# Side-chain replacements in a nanobody against a mycobacterial GAF domain-containing protein

The target is a GAF domain-containing protein from Mycobacterium.

Target sequence, possibly a single domain: MSWCTVLRSSGGELHRLAGSPGAPETRANSAPWLPIERAAALDGGADWVPQAWRDMDTTMVAAPLGDTHTAVVLGRPGPEFRPSEVARLGYLAGIVATMLR

Starting nanobody, numbered sequentially rather than by an antibody scheme: EVQLVESGGGLVQPGGSLRLSCAASGRLSSFAITAWFRQAPGQEREFVAGIKRRRDKTLYADSVRGRFTNSRDNSKNTLYLQMNSLRAEDTAVYYCAAAYGYYADEEPKEGSYSYWGQGTLVTVSS

All structures and effects on binding reported here come from computation, not from experiment.

## Gly101Val

Gly101Val merits attention because it greatly improves predicted binding. In the binder's CDR3, Gly101 only grazes target Ala40, Ala41 and Leu42, whereas valine packs against target Trp33, Ala40 and Leu42. Its branched side chain probably fills a hydrophobic space that glycine leaves empty. Binder Tyr102 also gains packing and a hydrogen bond with target Asp43, while binder Arg54 loses its salt bridge to target Asp57. This variant becomes the running best.

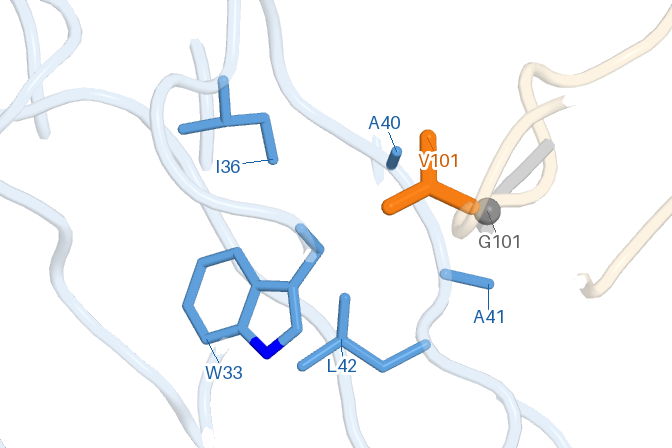
Gly101Val near target Trp33, Ala40 and Leu42, with the old side chain gray, the new one orange and target residues blue. Throughout, dashed lines are the polar contacts of just the one model drawn; only those that persist from model to model count as bonds in the text.

## Tyr103Asp

With Tyr103Asp included, the binder is expected to underperform the running best. The CDR3 tyrosine lies against target Arg38 and Ala40, but aspartate finds no lasting partner, despite that arginine's positive charge. Binder Val101 also loses its packing against target Trp33 and Leu42, suggesting that the ring helps seat the neighbouring residues. The replacement is dropped.

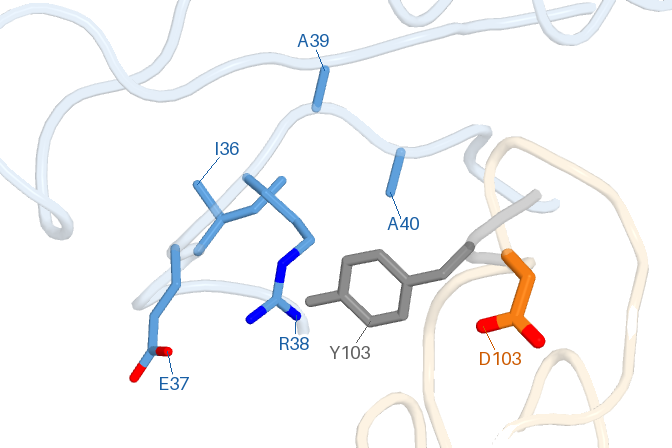
Tyr103Asp beside target Arg38, Ala39 and Ala40.

## Tyr103Leu + Ser112Thr

Tyr103Leu + Ser112Thr yields a much looser binder in the model. In CDR3, leucine keeps the tyrosine's contact with target Ala40 but not with Arg38, and threonine loses the serine's faint contact with that arginine. Leucine may be too small to cover the same surface as the ring, although the two effects cannot be separated. Neither replacement is kept.

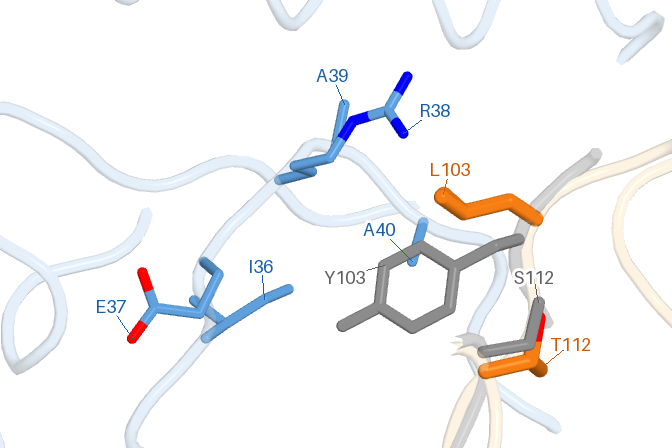
Tyr103Leu + Ser112Thr with the target segment from Ile36 to Ala40.

## Glu106Asn

With Glu106Asn, the binder likely ranks alongside the running best in predicted binding. The CDR3 glutamate forms a salt bridge with target Arg38, and the neutral asparagine makes no stable contact. The bridge therefore seems to contribute little, as is common for charge pairs that compete with water. The running best is unchanged.

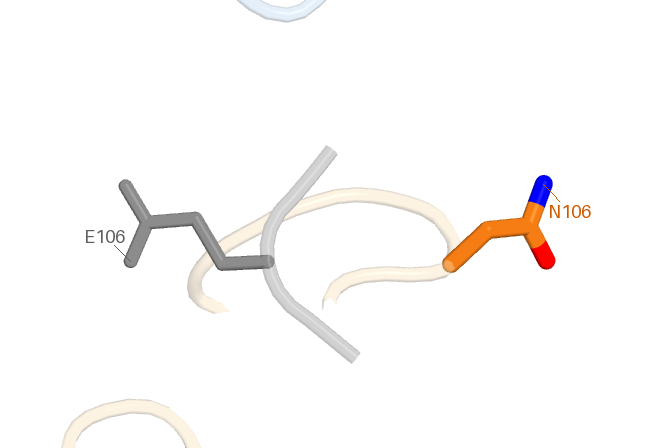
Glu106Asn, with the old binder laid onto the new pose and no target residue close enough to draw.

## Arg53Ser + Tyr103Asp

Arg53Ser + Tyr103Asp is of interest because it leaves predicted binding about level. In CDR2, serine gives up the arginine's salt bridge to target Asp43, but hydrogen-bonds to that residue through the backbone and still packs against target Ala46. Binder Asp103 only brushes target Ala41, losing the tyrosine's packing.

Target Asp43 also gains contacts with binder Ala32 and the backbone of binder Arg54. Since Tyr103Asp alone is unfavorable, serine appears to compensate, perhaps by letting CDR2 settle closer. The pair is not adopted.

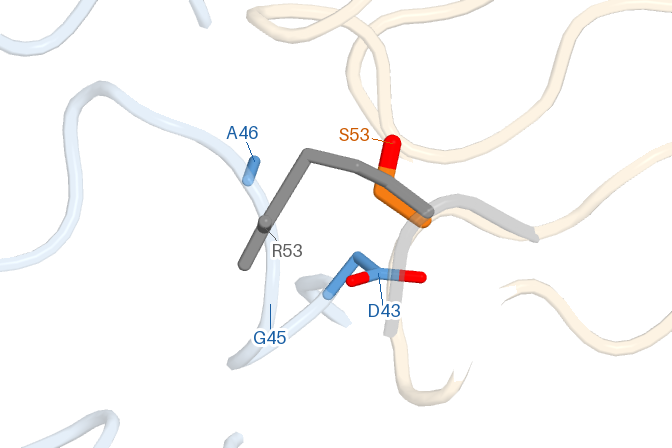
Arg53Ser near target Asp43, Gly45 and Ala46, with the old binder laid onto the new pose.

## Arg55Gly + Ala104Glu

Carrying Arg55Gly + Ala104Glu, the binder is predicted to fall far behind the running best. CDR2 loses a marginal contact with target Glu80, and CDR3 loses the alanine's packing against target Pro83, a helix residue. Binder Val101 comes away from target Ala40 and Leu42, and the backbone hydrogen bond between binder Tyr102 and target Ala41 disappears. A charge beside the nonpolar proline may displace CDR3, though the glycine could also contribute. Both are discarded.

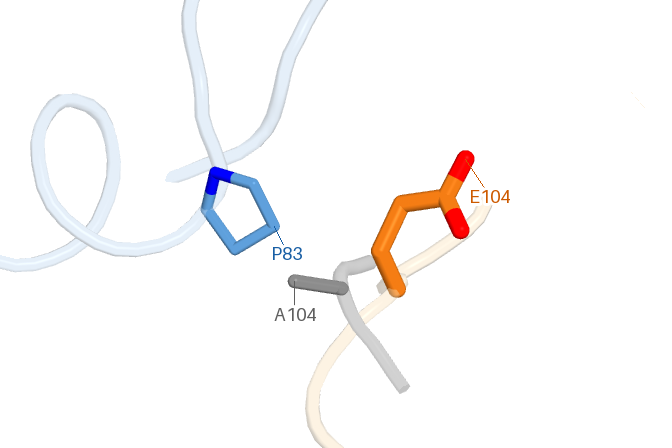
Ala104Glu beside target Pro83.

## Arg54His + Ala104Leu

Applied to this binder, Arg54His + Ala104Leu gives weaker computed binding. Binder Arg54 packs against target Glu80 and forms a salt bridge with it, while the shorter, mostly neutral histidine only skims target Asp43, Asp57 and Glu80. Leucine preserves the alanine's contact with target Pro83. The lost charge pair is a plausible cause, though this round does not isolate it. The running best stands.

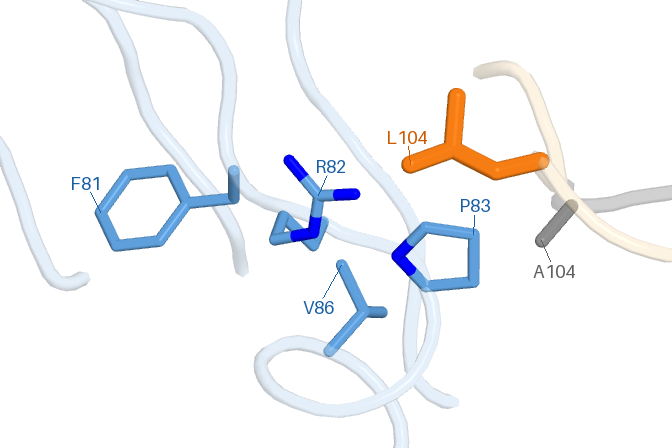
Ala104Leu with target Phe81, Arg82, Pro83 and Val86.

## Ser30Leu + Arg53Lys

With Ser30Leu + Arg53Lys, predicted binding ranks far below the running best. Beforehand, Ser30 in the binder's CDR1 lightly contacts target Ala46, Asp47 and Trp48, while binder Arg53 lies along target Asp43, Gly45 and Ala46 and pairs with the Asp43 charge. The variant cannot be placed reliably on the target, so no new contacts are available to explain the drop. It is set aside.

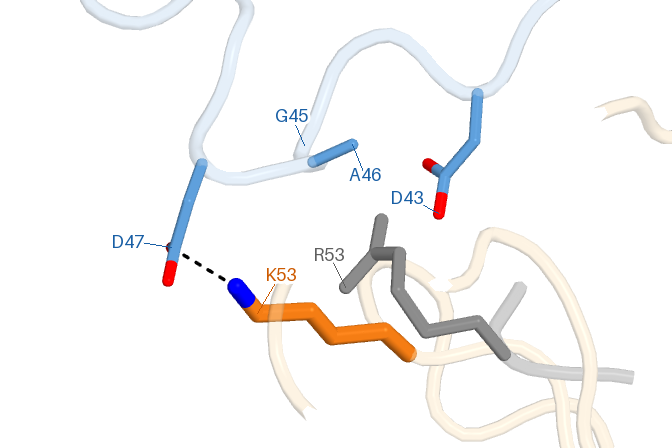
Arg53Lys with target Asp43, Gly45, Ala46 and Asp47.

## Ser29Thr + Arg53Lys

Ser29Thr + Arg53Lys merits attention because it severely impairs predicted binding. In CDR1, threonine preserves the serine's hydrogen bonding to target Asp47. Lysine still touches target Asp43 and bonds to the backbone of target Gly45, but lacks the arginine's salt bridge and broader packing. Binder Tyr102 also loses hold of target Asp43. Positive charge alone may not substitute for arginine's flat guanidinium group, although threonine could share the blame. Neither is retained.

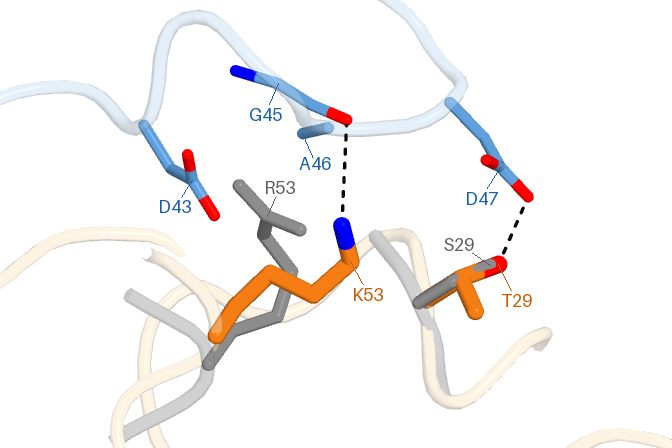
Ser29Thr + Arg53Lys beside target Asp43, Gly45, Ala46 and Asp47.

## Tyr102Gly + Tyr115Asn

As long as Tyr102Gly + Tyr115Asn is included, the binder is expected to trail the running best. Binder Tyr102 packs against and hydrogen-bonds to both target Ala41 and Asp43, whereas glycine merely grazes target Ala40. Further along CDR3, asparagine loses a slight contact with target Pro32. Removing the ring at 102 probably costs both packing and backbone order, but its share is uncertain. The pair is dropped.

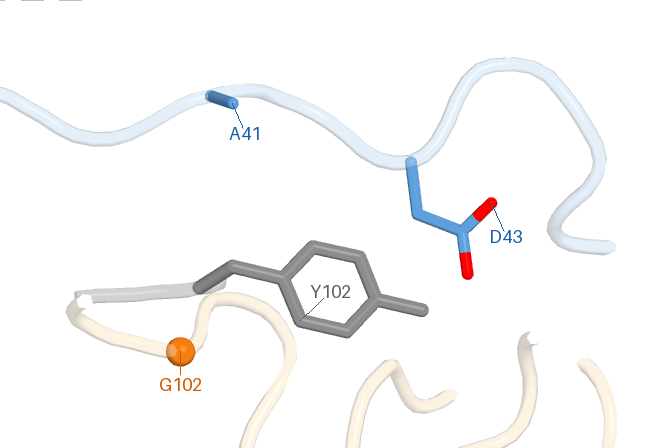
Tyr102Gly beside target Ala41 and Asp43.

## Arg53Asp + Glu106Arg

Arg53Asp + Glu106Arg produces a far looser binder by prediction. Both replacements reverse a charge in a salt bridge, binder position 53 with target Asp43 and binder position 106 with target Arg38. Repulsion is a reasonable inference, but the variant has no dependable bound structure in which to check it. The running best is unchanged.

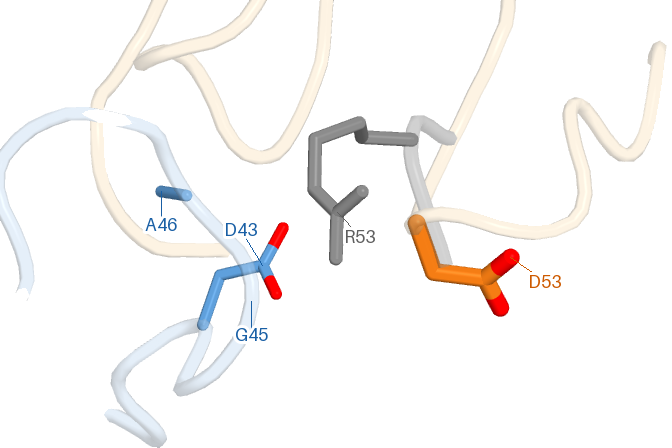
Arg53Asp near target Asp43, Gly45 and Ala46, with the variant laid onto the earlier design's pose.

## Tyr102Val

With Tyr102Val, the binder likely ranks below the running best in modelled affinity. Valine holds none of the tyrosine's contacts with target Ala41 and Asp43, not even the backbone hydrogen bond, and binder Val101 stops packing against target Ala40 and Leu42. This single replacement suggests that the tyrosine positions the surrounding backbone in a way a small hydrophobic group cannot. Tyrosine stays.

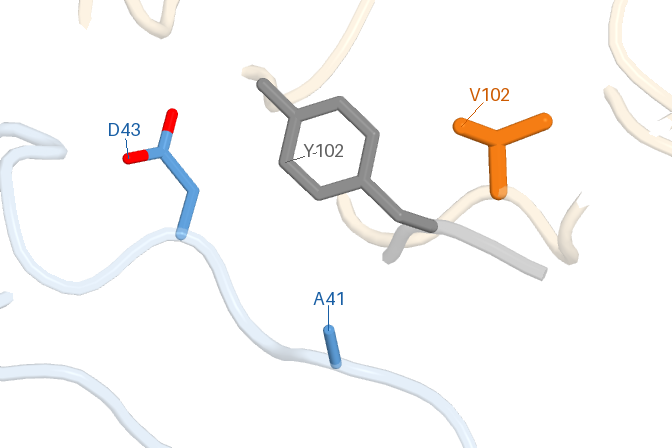
Tyr102Val beside target Ala41 and Asp43.

## Arg53Leu

Arg53Leu is of interest because it weakens predicted binding. Leucine covers target Asp43, Gly45 and Ala46 as arginine does, but cannot form the salt bridge. New hydrogen bonds, from binder Ser30 to target Asp47 and from the binder Arg54 backbone to target Asp43, do not make up the difference. Together with the serine result, this suggests that packing alone is insufficient and that a well-placed polar contact from position 53 matters. Arginine stays.

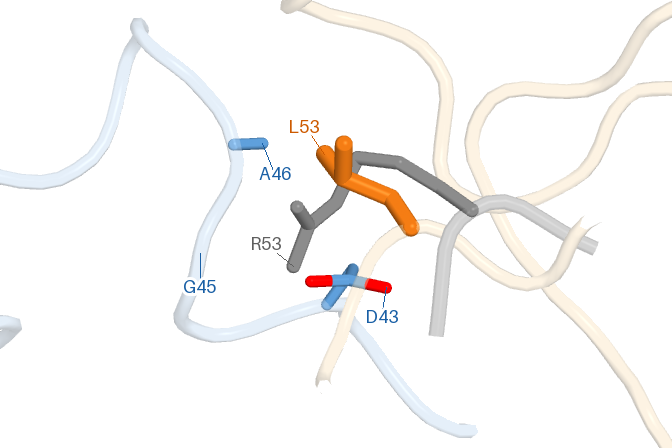
Arg53Leu with target Asp43, Gly45 and Ala46.

## Tyr100His + Tyr103Leu

A binder that includes Tyr100His + Tyr103Leu is predicted to underperform the running best by a wide margin. In CDR3, Tyr100 rests against target Pro32 and Trp33, and Tyr103 against target Arg38 and Ala40. Shrinking both side chains may remove too much contact surface, but the variant's placement is too uncertain to show this. Neither replacement is carried forward.

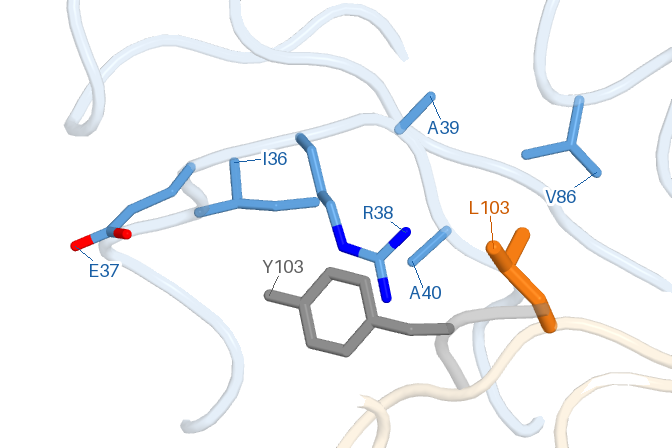
Tyr103Leu with target Arg38, Ala40 and Val86.

## Glu107Val + Ser112Gly

Glu107Val + Ser112Gly yields a looser binder in the model. CDR3 position 107 has no persistent target contact before or after, and glycine removes only the serine's light touch on target Arg38. These direct contacts explain little. Binder Tyr102 loses its packing and hydrogen bond with target Asp43, which may reflect an altered loop shape. The pair is not kept.

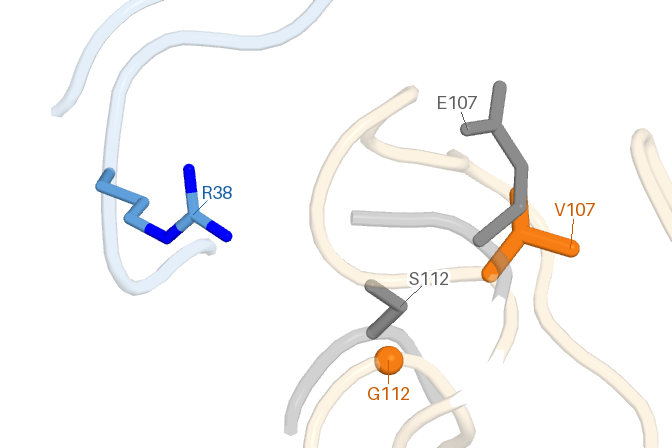
Glu107Val + Ser112Gly with target Arg38.

## Ser29Ala + Tyr100Ser

With Ser29Ala + Tyr100Ser, computed binding falls far below that of the running best. Alanine lacks the hydroxyl that binder Ser29 offers target Asp47, and serine lacks the ring that binder Tyr100 lays against target Pro32 and Trp33. No trustworthy bound arrangement emerges, so the drop cannot be assigned to either loss. Both replacements are discarded.

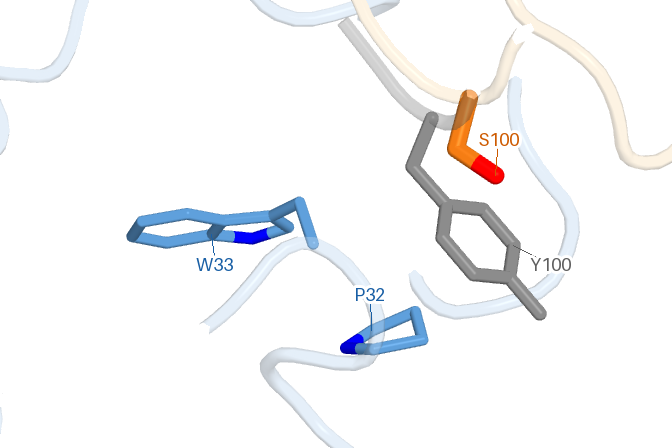
Tyr100Ser beside target Pro32 and Trp33.

## Ser29Gly + Pro108Gly

Ser29Gly + Pro108Gly deserves a look because it improves predicted binding. Binder Gly29 keeps the backbone hydrogen bond to target Asp47 while losing the side-chain one, and CDR3 position 108 makes no stable contact in either form. Binder Val101 loses packing against target Trp33, and binder Tyr102 releases target Asp43. These losses do not account for the gain, though the glycines may relieve loop strain. The variant becomes the running best, with Gly101Val retained.

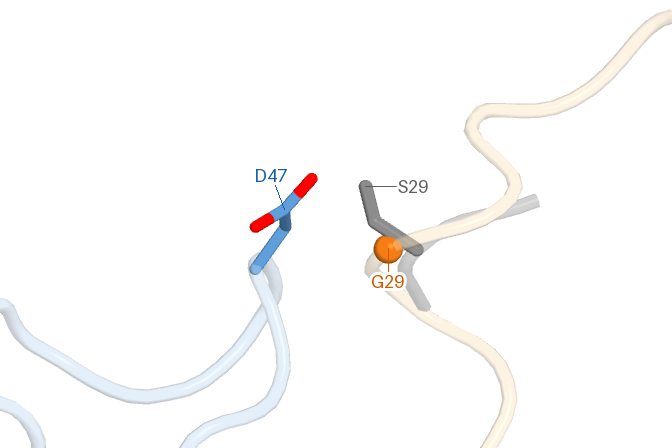
Ser29Gly beside target Asp47.

## Lys52Tyr + Glu106Asp

With Lys52Tyr + Glu106Asp included, the binder is expected to outbind the running best. Neither lysine nor tyrosine at CDR2 position 52 steadily contacts the target, and the shorter aspartate gives up the salt bridge to target Arg38. Binder Tyr102, however, gains packing against target Leu42 and a hydrogen bond to target Glu80, against which binder Arg54 no longer packs. The benefit may be indirect and cannot be credited to either replacement alone. Both join the running best.

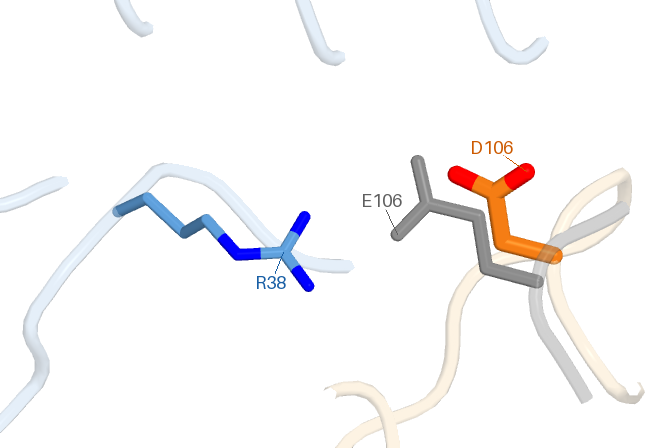
Glu106Asp with target Arg38.

## Glu110Leu + Ser112Pro

Applied to this binder, Glu110Leu + Ser112Pro gives much weaker predicted binding. In CDR3, position 110 still lacks a stable target contact, and proline skims target Arg38 as serine does. Elsewhere, binder Arg53 loses packing against target Asp43 and Ala46, and binder Tyr102 against target Leu42, although binder Arg55 gains a salt bridge to target Glu80. A reshaped CDR3 may shift the whole binder. The pair is rejected.

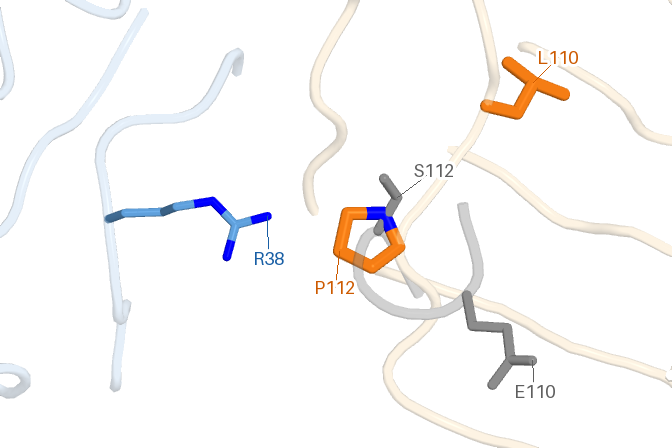
Glu110Leu + Ser112Pro with target Arg38.

## Ser29Gly + Lys52Tyr + Gly101Val + Glu106Asp + Pro108Gly

The best design overall combines these five replacements. It is predicted to bind far better than the starting nanobody, and its interface is modelled with confidence.

Final sequence: EVQLVESGGGLVQPGGSLRLSCAASGRLGSFAITAWFRQAPGQEREFVAGIYRRRDKTLYADSVRGRFTNSRDNSKNTLYLQMNSLRAEDTAVYYCAAAYVYYADDEGKEGSYSYWGQGTLVTVSS

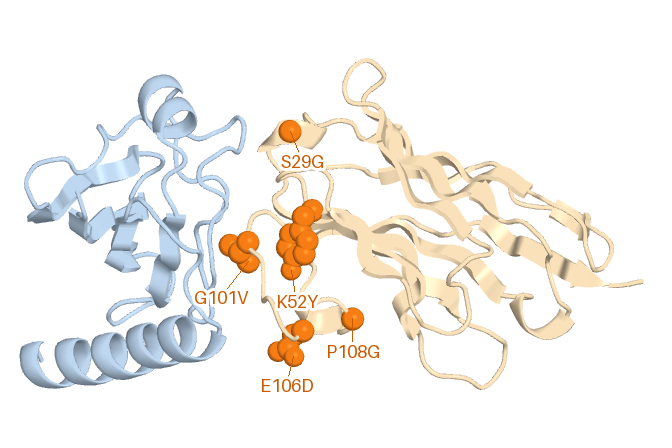
The final complex, with the target pale blue, the binder pale orange and side chains that differ from the start as orange spheres.

The predictions favor a hydrophobic and aromatic CDR3 stretch laid against the target's loops. Binder Tyr100 covers target Pro32 and Trp33, binder Val101 fits against target Ala40 and Leu42, and binder Tyr103 spans target Arg38 and Ala40. Binder Tyr102 pairs its backbone with target Ala41, packs against target Leu42 and hydrogen-bonds to target Glu80. A compact hydrophobic side chain at 101 gives the clearest single gain. Tyrosine is preferred over the alternatives tried at 102 and 103, and probably at 100, where the evidence comes only from paired replacements.

Around this core, the predictions favor arginines facing the target's acidic residues: binder Arg27 with target Asp47, binder Arg53 with target Asp43, and binder Arg54 with target Asp57 and Glu80. The first is never varied, and serine may be an alternative at 53. Binder position 29 appears to need no side chain to hold target Asp47, and the salt bridge from binder position 106 is dispensable.

The predictions disfavor stripping the rings from that CDR3 stretch or placing leucine at binder position 53. On paired evidence, they also argue against lysine or aspartate at 53, histidine at 54, larger side chains at 104 and replacing binder Ser112.